Designing a minibinder for a Pelagibacterium response regulator

The target is a response regulator from Pelagibacterium, possibly just one domain of it: MKTVNTNGAVLVVEDDPLVRLDMALALSDAGFAVIEAGSADEAIDILAEREHIGLVFTDVEMPGLRNGLDLADLVEKTRPDVPVLVTSGRDPAKGVDRTRFFAKPYDPRAVIARARALTHKRRRNDLYA

The starting binder has 90 residues: NEELSEDLEEIFEEFLERADKAVKRRKTKKDRRRIIAKYAKAFFEYLEERAKKAGNKSAEKRVKKARKKFEKEKPNANYKTFIKFFKEFR

Folding the sequences together gives this model.
């Protein structure tokens, strides 16, 4: 089995601590380094302080000044090399890349598979050292 | 009688069910204890957030006290320890 190269952690953004822990453990069991955030604002602080974030997985519906879509937009603009996966209880807005959207309830295995595809493909293309 | 206390047993049972599911994927007693401690921490965090949102400072103080006591014993956490802290909190 080929080792997944994830030169960055998966940032899991979810305000519900049980849901956040479940997904963080599933990703960790799949071999990802994981960092947790309880809000979009906390996630933004982490992204500003760490260069080793390789993927963001965020819930849309979170309390606070910013939601998960605000976070995704920020990452796209400031860290376009970092893919963002989004989950929501609502249908995706027009223009959302459906390959990066997960309707609730989601299967953690599907999220893991997508995360591997996105990080493996990018890391292979970027591996030149 | 309050909303927080009425569904507290159901919330606790959900955390226990999730913890049990995660523990079954672990091979060592040390890893299983670590996972139980993580779910217990998440449970108390959840209760603290609910108390804050409700503006219930008495409940918030009680949850913080229980969380602090549980974290002091975290290296030895198991289901009996977690259940004991829930019953004492309740």
């Amino acid at each position: 089995m080929k080792t997944v190269n994830t030169n960055g952690a998966v940032l899991v953004v979810e305000d519900d601590p049980l849901v956040r822990l479940d997904m963080a453990l599933a990703l960790s069991d799949a071999g990802f380094a994981v960092i947790e955030a309880g809000s979009a604002d906390e996630a933004i602080d982490i992204l500003a302080e760490r260069e080793h974030i390789g993927l963001v997985f965020t819930d849309v519906e979170m309390p606070g000044l910013r939601n998960g879509l605000d976070l995704a937009d920020l990452v796209e603009k400031t860290r376009p090399d970092v893919p963002v996966l989004v989950t929501s209880g609502r249908d995706p807005a027009k223009g959302v890349d459906r390959t990066r959207f997960f309707a609730k309830p989601y299967d953690p295995r599907a999220v893991i598979a997508r995360a591997r595809a996105l990080t493996h493909k990018r890391r292979r293309n970027d591996l030149y050292a | 009688n309050e909303e927080l206390s009425e569904d507290l047993e159901e919330i606790f049972e959900e955390f226990l069910e999730r913890a049990d599911k995660a523990v079954k994927r672990r091979k060592t007693k040390k890893d299983r204890r670590r996972i139980i401690a993580k779910y217990a921490k998440a449970f108390f965090e959840y209760l603290e957030e609910r108390a804050k949102k409700a503006g219930n400072k008495s409940a918030e103080k009680r949850v913080k006290k229980a969380r602090k006591k549980f974290e002091k014993e975290k290296p030895n956490a198991n289901y009996k320890t977690f259940i004991k802290f829930f019953k004492e909190f309740r």

All structures and binding effects described here are inferred by computation, not observed in experiments.

The starting design is the first incumbent, meaning the best design so far, on which each step builds. In its first helix, Arg25 forms a salt bridge with the target's Asp29. What follows from mutating arginine 25 to tyrosine? The modelled interaction gets weaker, and the incumbent stays. Tyr25 finds no lasting contact, so its rigid ring may fit poorly at this site.

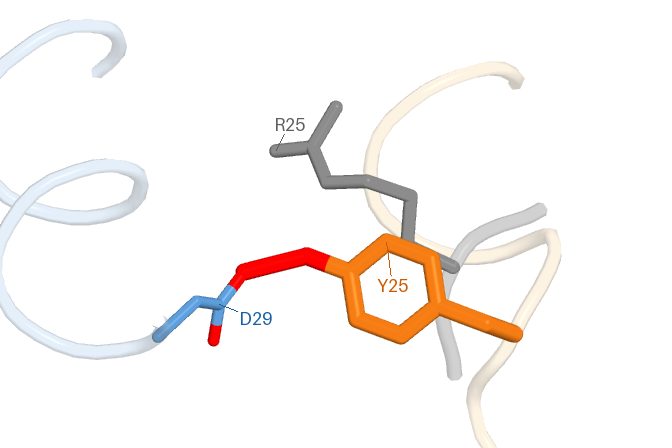
Arginine 25 to tyrosine near the target's Asp29, with the old side chain gray, the new one orange and target residues blue. Here and below, any dashes link polar atoms that lie close in one sampled model; only those that persist from model to model count as bonds in the text.

The binder's Glu14 and Phe15 rest against the target's Leu18. In the second helix, its Ala42 meets the target's Pro17, while Tyr39 touches the target's Leu18, Leu21 and Leu25 and hydrogen-bonds to Asp22. What if glutamate 14 goes to aspartate, phenylalanine 15 to leucine, tyrosine 39 to leucine and alanine 42 to valine? The set is predicted to diminish binding greatly and is dropped. No reliable complex emerges. Losing two aromatic rings could matter, but the mutations cannot be judged separately.

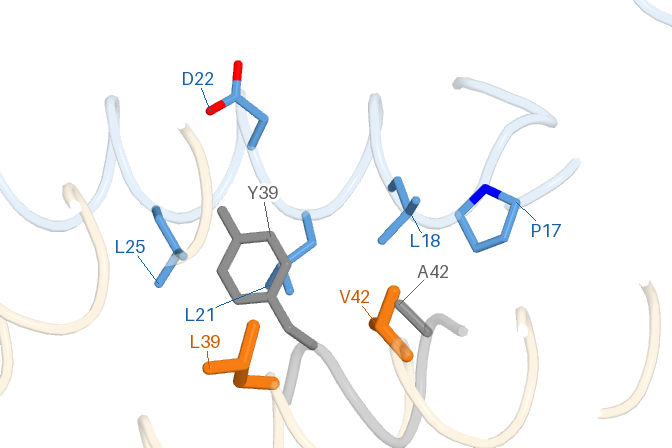
Tyrosine 39 to leucine and alanine 42 to valine, with the target's Pro17, Leu18, Leu21, Asp22 and Leu25.

The binder's Lys38 lies against the target's Leu21. How does lysine 38 to glutamine fare alongside phenylalanine 15 to proline, tyrosine 39 to phenylalanine and alanine 42 to proline? The modelled interaction gets much weaker, so none is kept. The binder's placement becomes uncertain. Prolines may disrupt both helices, and Phe39 lacks the hydroxyl for hydrogen bonding.

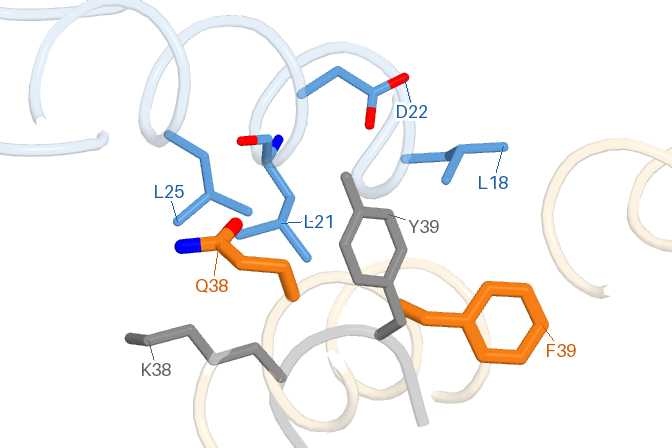
Tyrosine 39 to phenylalanine and lysine 38 to glutamine, overlaid on the earlier pose, with the target's Leu18, Leu21, Asp22 and Leu25.

Glu45, in the binder's second helix, touches the target's Pro17 and pairs with its Arg20. What does glutamate 45 to serine do? It is predicted to diminish binding, and Glu45 stays. Ser45 holds no steady contact, probably being too short and lacking the charge that suits Arg20. The binder's Arg18 gains some packing against the target's Asp22, apparently too little to compensate.

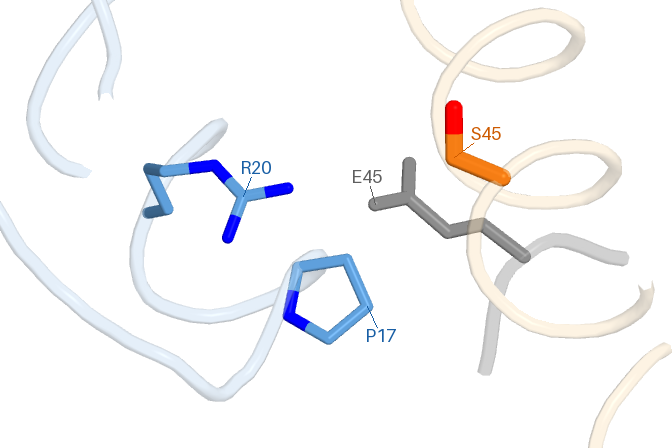
Glutamate 45 to serine, with the target's Pro17 and Arg20.

Like Glu14 and Phe15, the binder's Arg18 touches the target's Leu18, and it also forms a salt bridge with Asp22. The binder's loop residue Arg26 pairs with the target's Asp29. What comes of glutamate 14 to lysine, phenylalanine 15 to tyrosine, arginine 18 to glutamate and arginine 26 to valine? Predicted binding falls sharply, and the variant is discarded. It has no dependable pose. Removing two salt bridges and placing a negative charge near Asp22 are plausible causes.

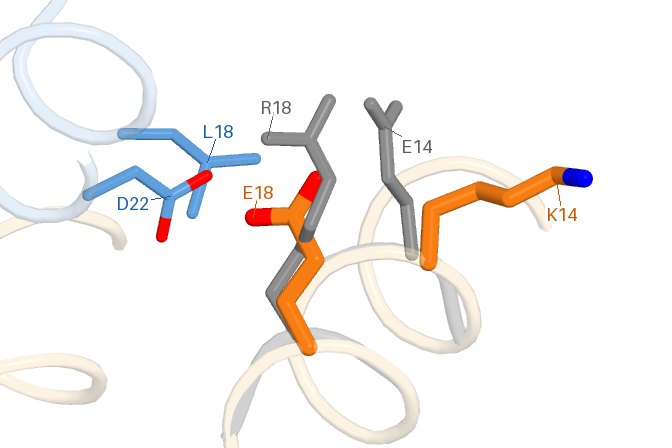
Arginine 18 to glutamate and glutamate 14 to lysine, overlaid on the earlier pose, with the target's Leu18 and Asp22.

What about phenylalanine 15 to tyrosine alone, at the first helix's contact with the target's Leu18? The modelled interaction gets stronger, making this the new incumbent. Tyr15 keeps the packing on Leu18 and adds a hydroxyl, though the contacts show no clear reason for the gain. A favorable mutation can evidently hide within an unfavorable set.

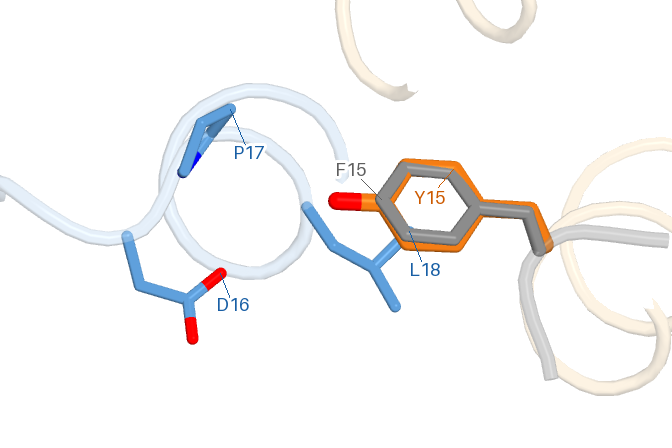
Phenylalanine 15 to tyrosine, with the target's Asp16, Pro17 and Leu18.

The incumbent's Arg18 packs against the target's Leu18 and Asp22, forming a salt bridge with the latter. How does arginine 18 to tyrosine compare? Predicted binding is about the same, so the incumbent stands. Tyr18 touches both residues, but the salt bridge goes, as does the hydrogen bond from the binder's Tyr39 to Asp22. Packing by the ring may offset those losses.

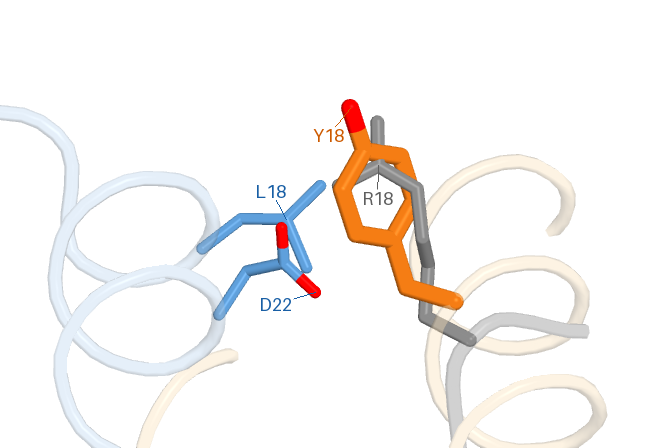
Arginine 18 to tyrosine, with the target's Leu18 and Asp22.

The binder's Glu45 still meets the target's Pro17 and Arg20. What is the effect of glutamate 45 to leucine? The modelled interaction weakens, and the mutation is set aside. Leu45 keeps the Pro17 contact but cannot pair with Arg20. Together with the serine result, this suggests that the charge matters here.

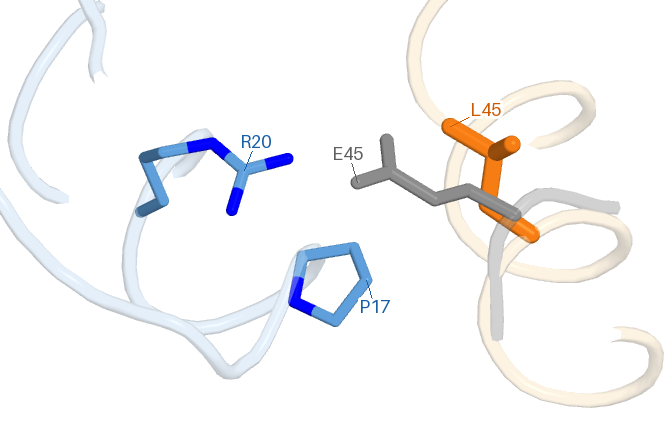
Glutamate 45 to leucine, with the target's Pro17 and Arg20.

The binder's Arg18 and Arg25 pair with the target's Asp22 and Asp29, while its Ile35 and Ala42 touch the target's Leu25 and Pro17. What happens with arginine 18 to lysine, arginine 25 to glycine, isoleucine 35 to leucine and alanine 42 to leucine? Together they are predicted to diminish binding severely, and the incumbent remains. No convincing complex forms in the model. Glycine may loosen the first helix, or Leu42 may crowd Pro17.

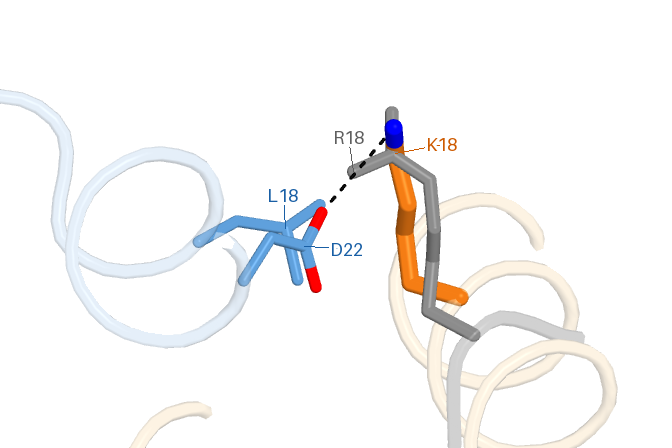
Arginine 18 to lysine, with the target's Leu18 and Asp22.

The binder's Tyr15 lies against the target's Leu18. How does the design respond to tyrosine 15 to aspartate? The modelled interaction gets far weaker, so Tyr15 is retained. This single mutation leaves the pose unresolved. A short, charged side chain probably covers leucine poorly, and nearby target aspartates may repel it.

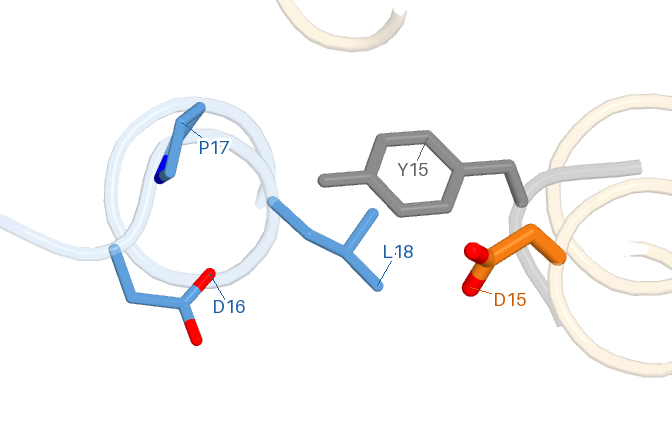
Tyrosine 15 to aspartate, overlaid on the earlier pose, with the target's Asp16, Pro17 and Leu18.

The binder's Tyr15 and Tyr39 share the target's Leu18, and its Arg25 and Arg26 share Asp29. What results from tyrosine 15 to isoleucine, arginine 25 to valine, arginine 26 to lysine and tyrosine 39 to tryptophan? Predicted binding drops steeply, and nothing carries forward. The model cannot place the binder with confidence. Reshaping both tyrosine sites may spoil the fit against the target's leucines.

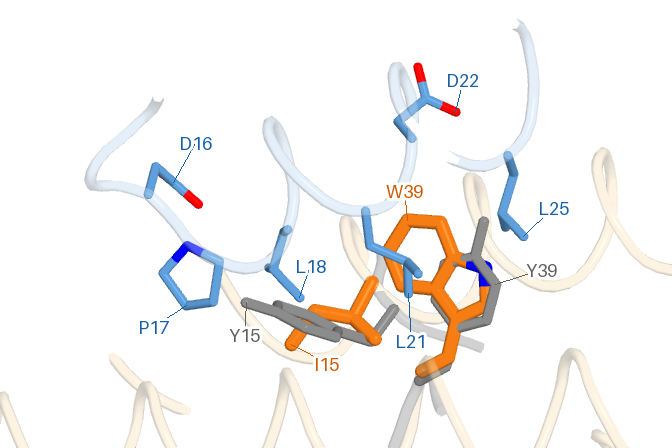
Tyrosine 39 to tryptophan and tyrosine 15 to isoleucine, with the target's Asp16, Pro17, Leu18, Leu21, Asp22 and Leu25.

The binder's Tyr15, Arg26, Lys38 and Glu45 reach the target's Leu18, Asp29, Leu21 and Arg20, respectively. What of tyrosine 15 to leucine, arginine 26 to lysine, lysine 38 to arginine and glutamate 45 to phenylalanine? The modelled interaction is much weaker, leaving the incumbent in place. No trustworthy pose is found. Losing the acid at 45 likely contributes, given the single mutations there.

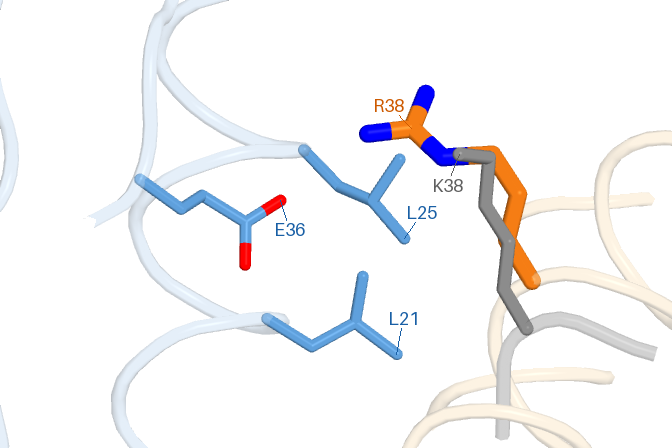
Lysine 38 to arginine, with the target's Leu21, Leu25 and Glu36.

The binder's Glu14, Lys38 and Tyr39 all touch target leucines, and its Arg25 pairs with the target's Asp29. Where do glutamate 14 to leucine, arginine 25 to glutamate, lysine 38 to glutamate and tyrosine 39 to asparagine lead? They are predicted to diminish binding greatly and are not adopted. The docking is again uncertain. New acids facing an acidic target and the loss of Tyr39's ring could both contribute.

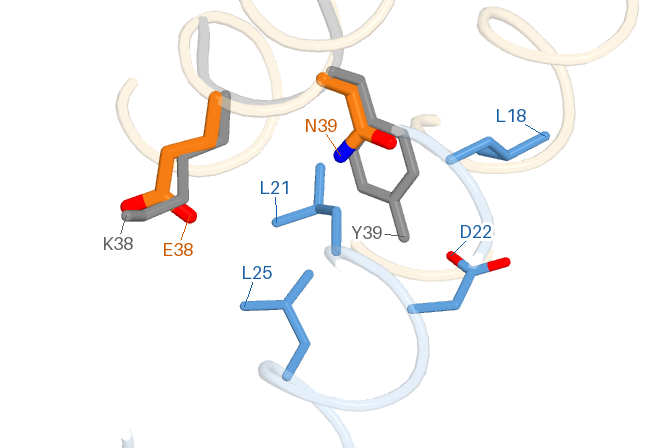
Tyrosine 39 to asparagine and lysine 38 to glutamate, overlaid on the earlier pose, with the target's Leu18, Leu21, Asp22 and Leu25.

The binder's Arg18 still spans the target's Leu18 and Asp22. What does arginine 18 to histidine bring? It is predicted to boost binding, and the variant becomes the incumbent. His18 packs against both residues and replaces the salt bridge with a hydrogen bond to Asp22. Its compact ring may combine packing with a polar contact that Tyr18 does not make.

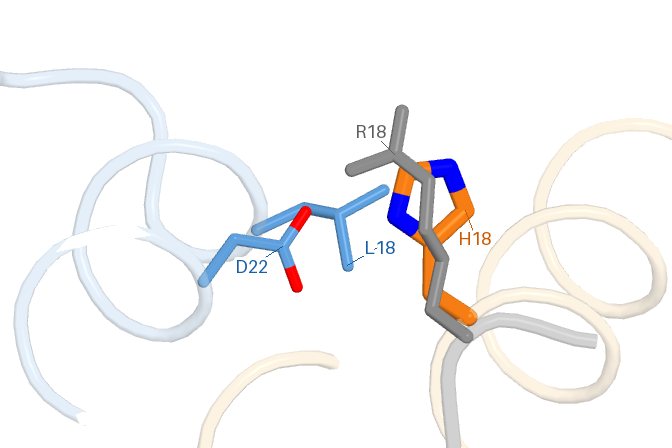
Arginine 18 to histidine, with the target's Leu18 and Asp22.

The binder's Arg25 remains paired with the target's Asp29. How does arginine 25 to methionine fare? The modelled interaction is essentially unchanged, and Arg25 stays. Met25 only grazes Asp29, so this salt bridge seems dispensable here. The earlier loss with tyrosine may owe more to shape than to charge.

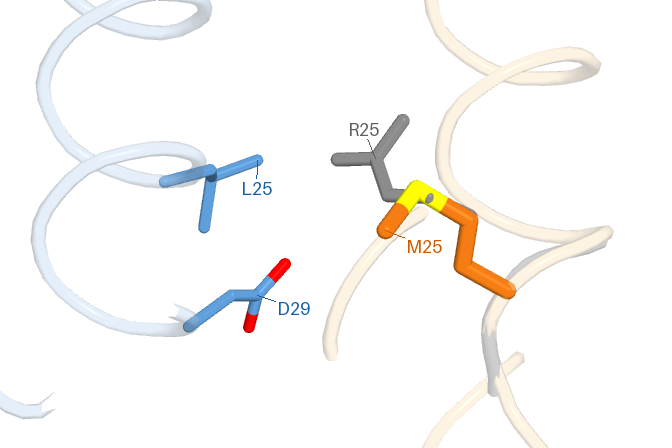
Arginine 25 to methionine, with the target's Leu25 and Asp29.

The binder's Lys38 touches the target's Leu21, while its Arg34 and Glu49 in the second helix and Glu60 in the third have no steady target contact. What follows from arginine 34 to glutamate, lysine 38 to leucine, glutamate 49 to glutamine and glutamate 60 to leucine? The modelled interaction gets stronger, and all four enter the incumbent. Leu38 gives Leu21 a fully nonpolar partner. Gln49 packs against the target's Pro17 and hydrogen-bonds to the backbone of its Asp15, while Glu34 and Leu60 stay out of contact. Leu38 and Gln49 offer plausible explanations, but neither is tested alone.

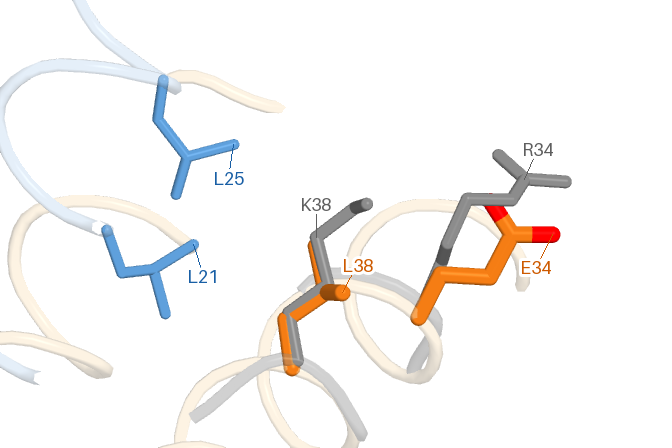
Lysine 38 to leucine and arginine 34 to glutamate, with the target's Leu21 and Leu25.

This design is the best overall, predicted to bind far more strongly than the start: NEELSEDLEEIFEEYLEHADKAVKRRKTKKDRREIIALYAKAFFEYLEQRAKKAGNKSALKRVKKARKKFEKEKPNANYKTFIKFFKEFR

It carries Tyr15, His18, Glu34, Leu38, Gln49 and Leu60. In its confidently modelled interface, Tyr15 also hydrogen-bonds to the backbone of the target's Leu18, a possible reason for its advantage over phenylalanine.

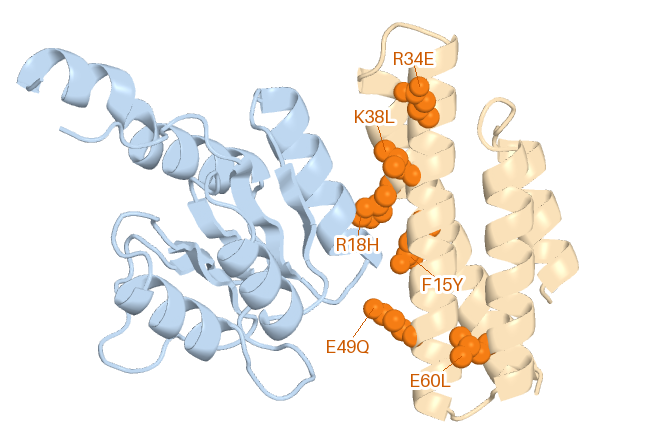
The whole final complex, with the target pale blue, the binder pale orange and side chains that differ from the start as orange spheres.

The predictions favor a binder that covers the target's Pro17, Leu18, Leu21 and Leu25 while meeting the polar groups around them. Single mutations support tyrosine at binder position 15 against Leu18, histidine at 18 against Leu18 and Asp22, and glutamate at 45 opposite Arg20. Tyr39 spans all three leucines and hydrogen-bonds to Asp22, with Ile35 and Leu38 adding nonpolar cover, the small Ala42 meeting Pro17 and Gln49 reaching the target's backbone. The evidence for these five comes only from contacts and combined mutations. The binder's Arg25 and Arg26 pair with the target's Asp29, although methionine serves about as well at 25.

The predictions argue against aspartate at binder position 15, tyrosine at 25 and removing the acid at 45. Less directly, they discourage replacing Tyr39, putting prolines in the contact helices and setting acids opposite the target's Asp22 or Asp29.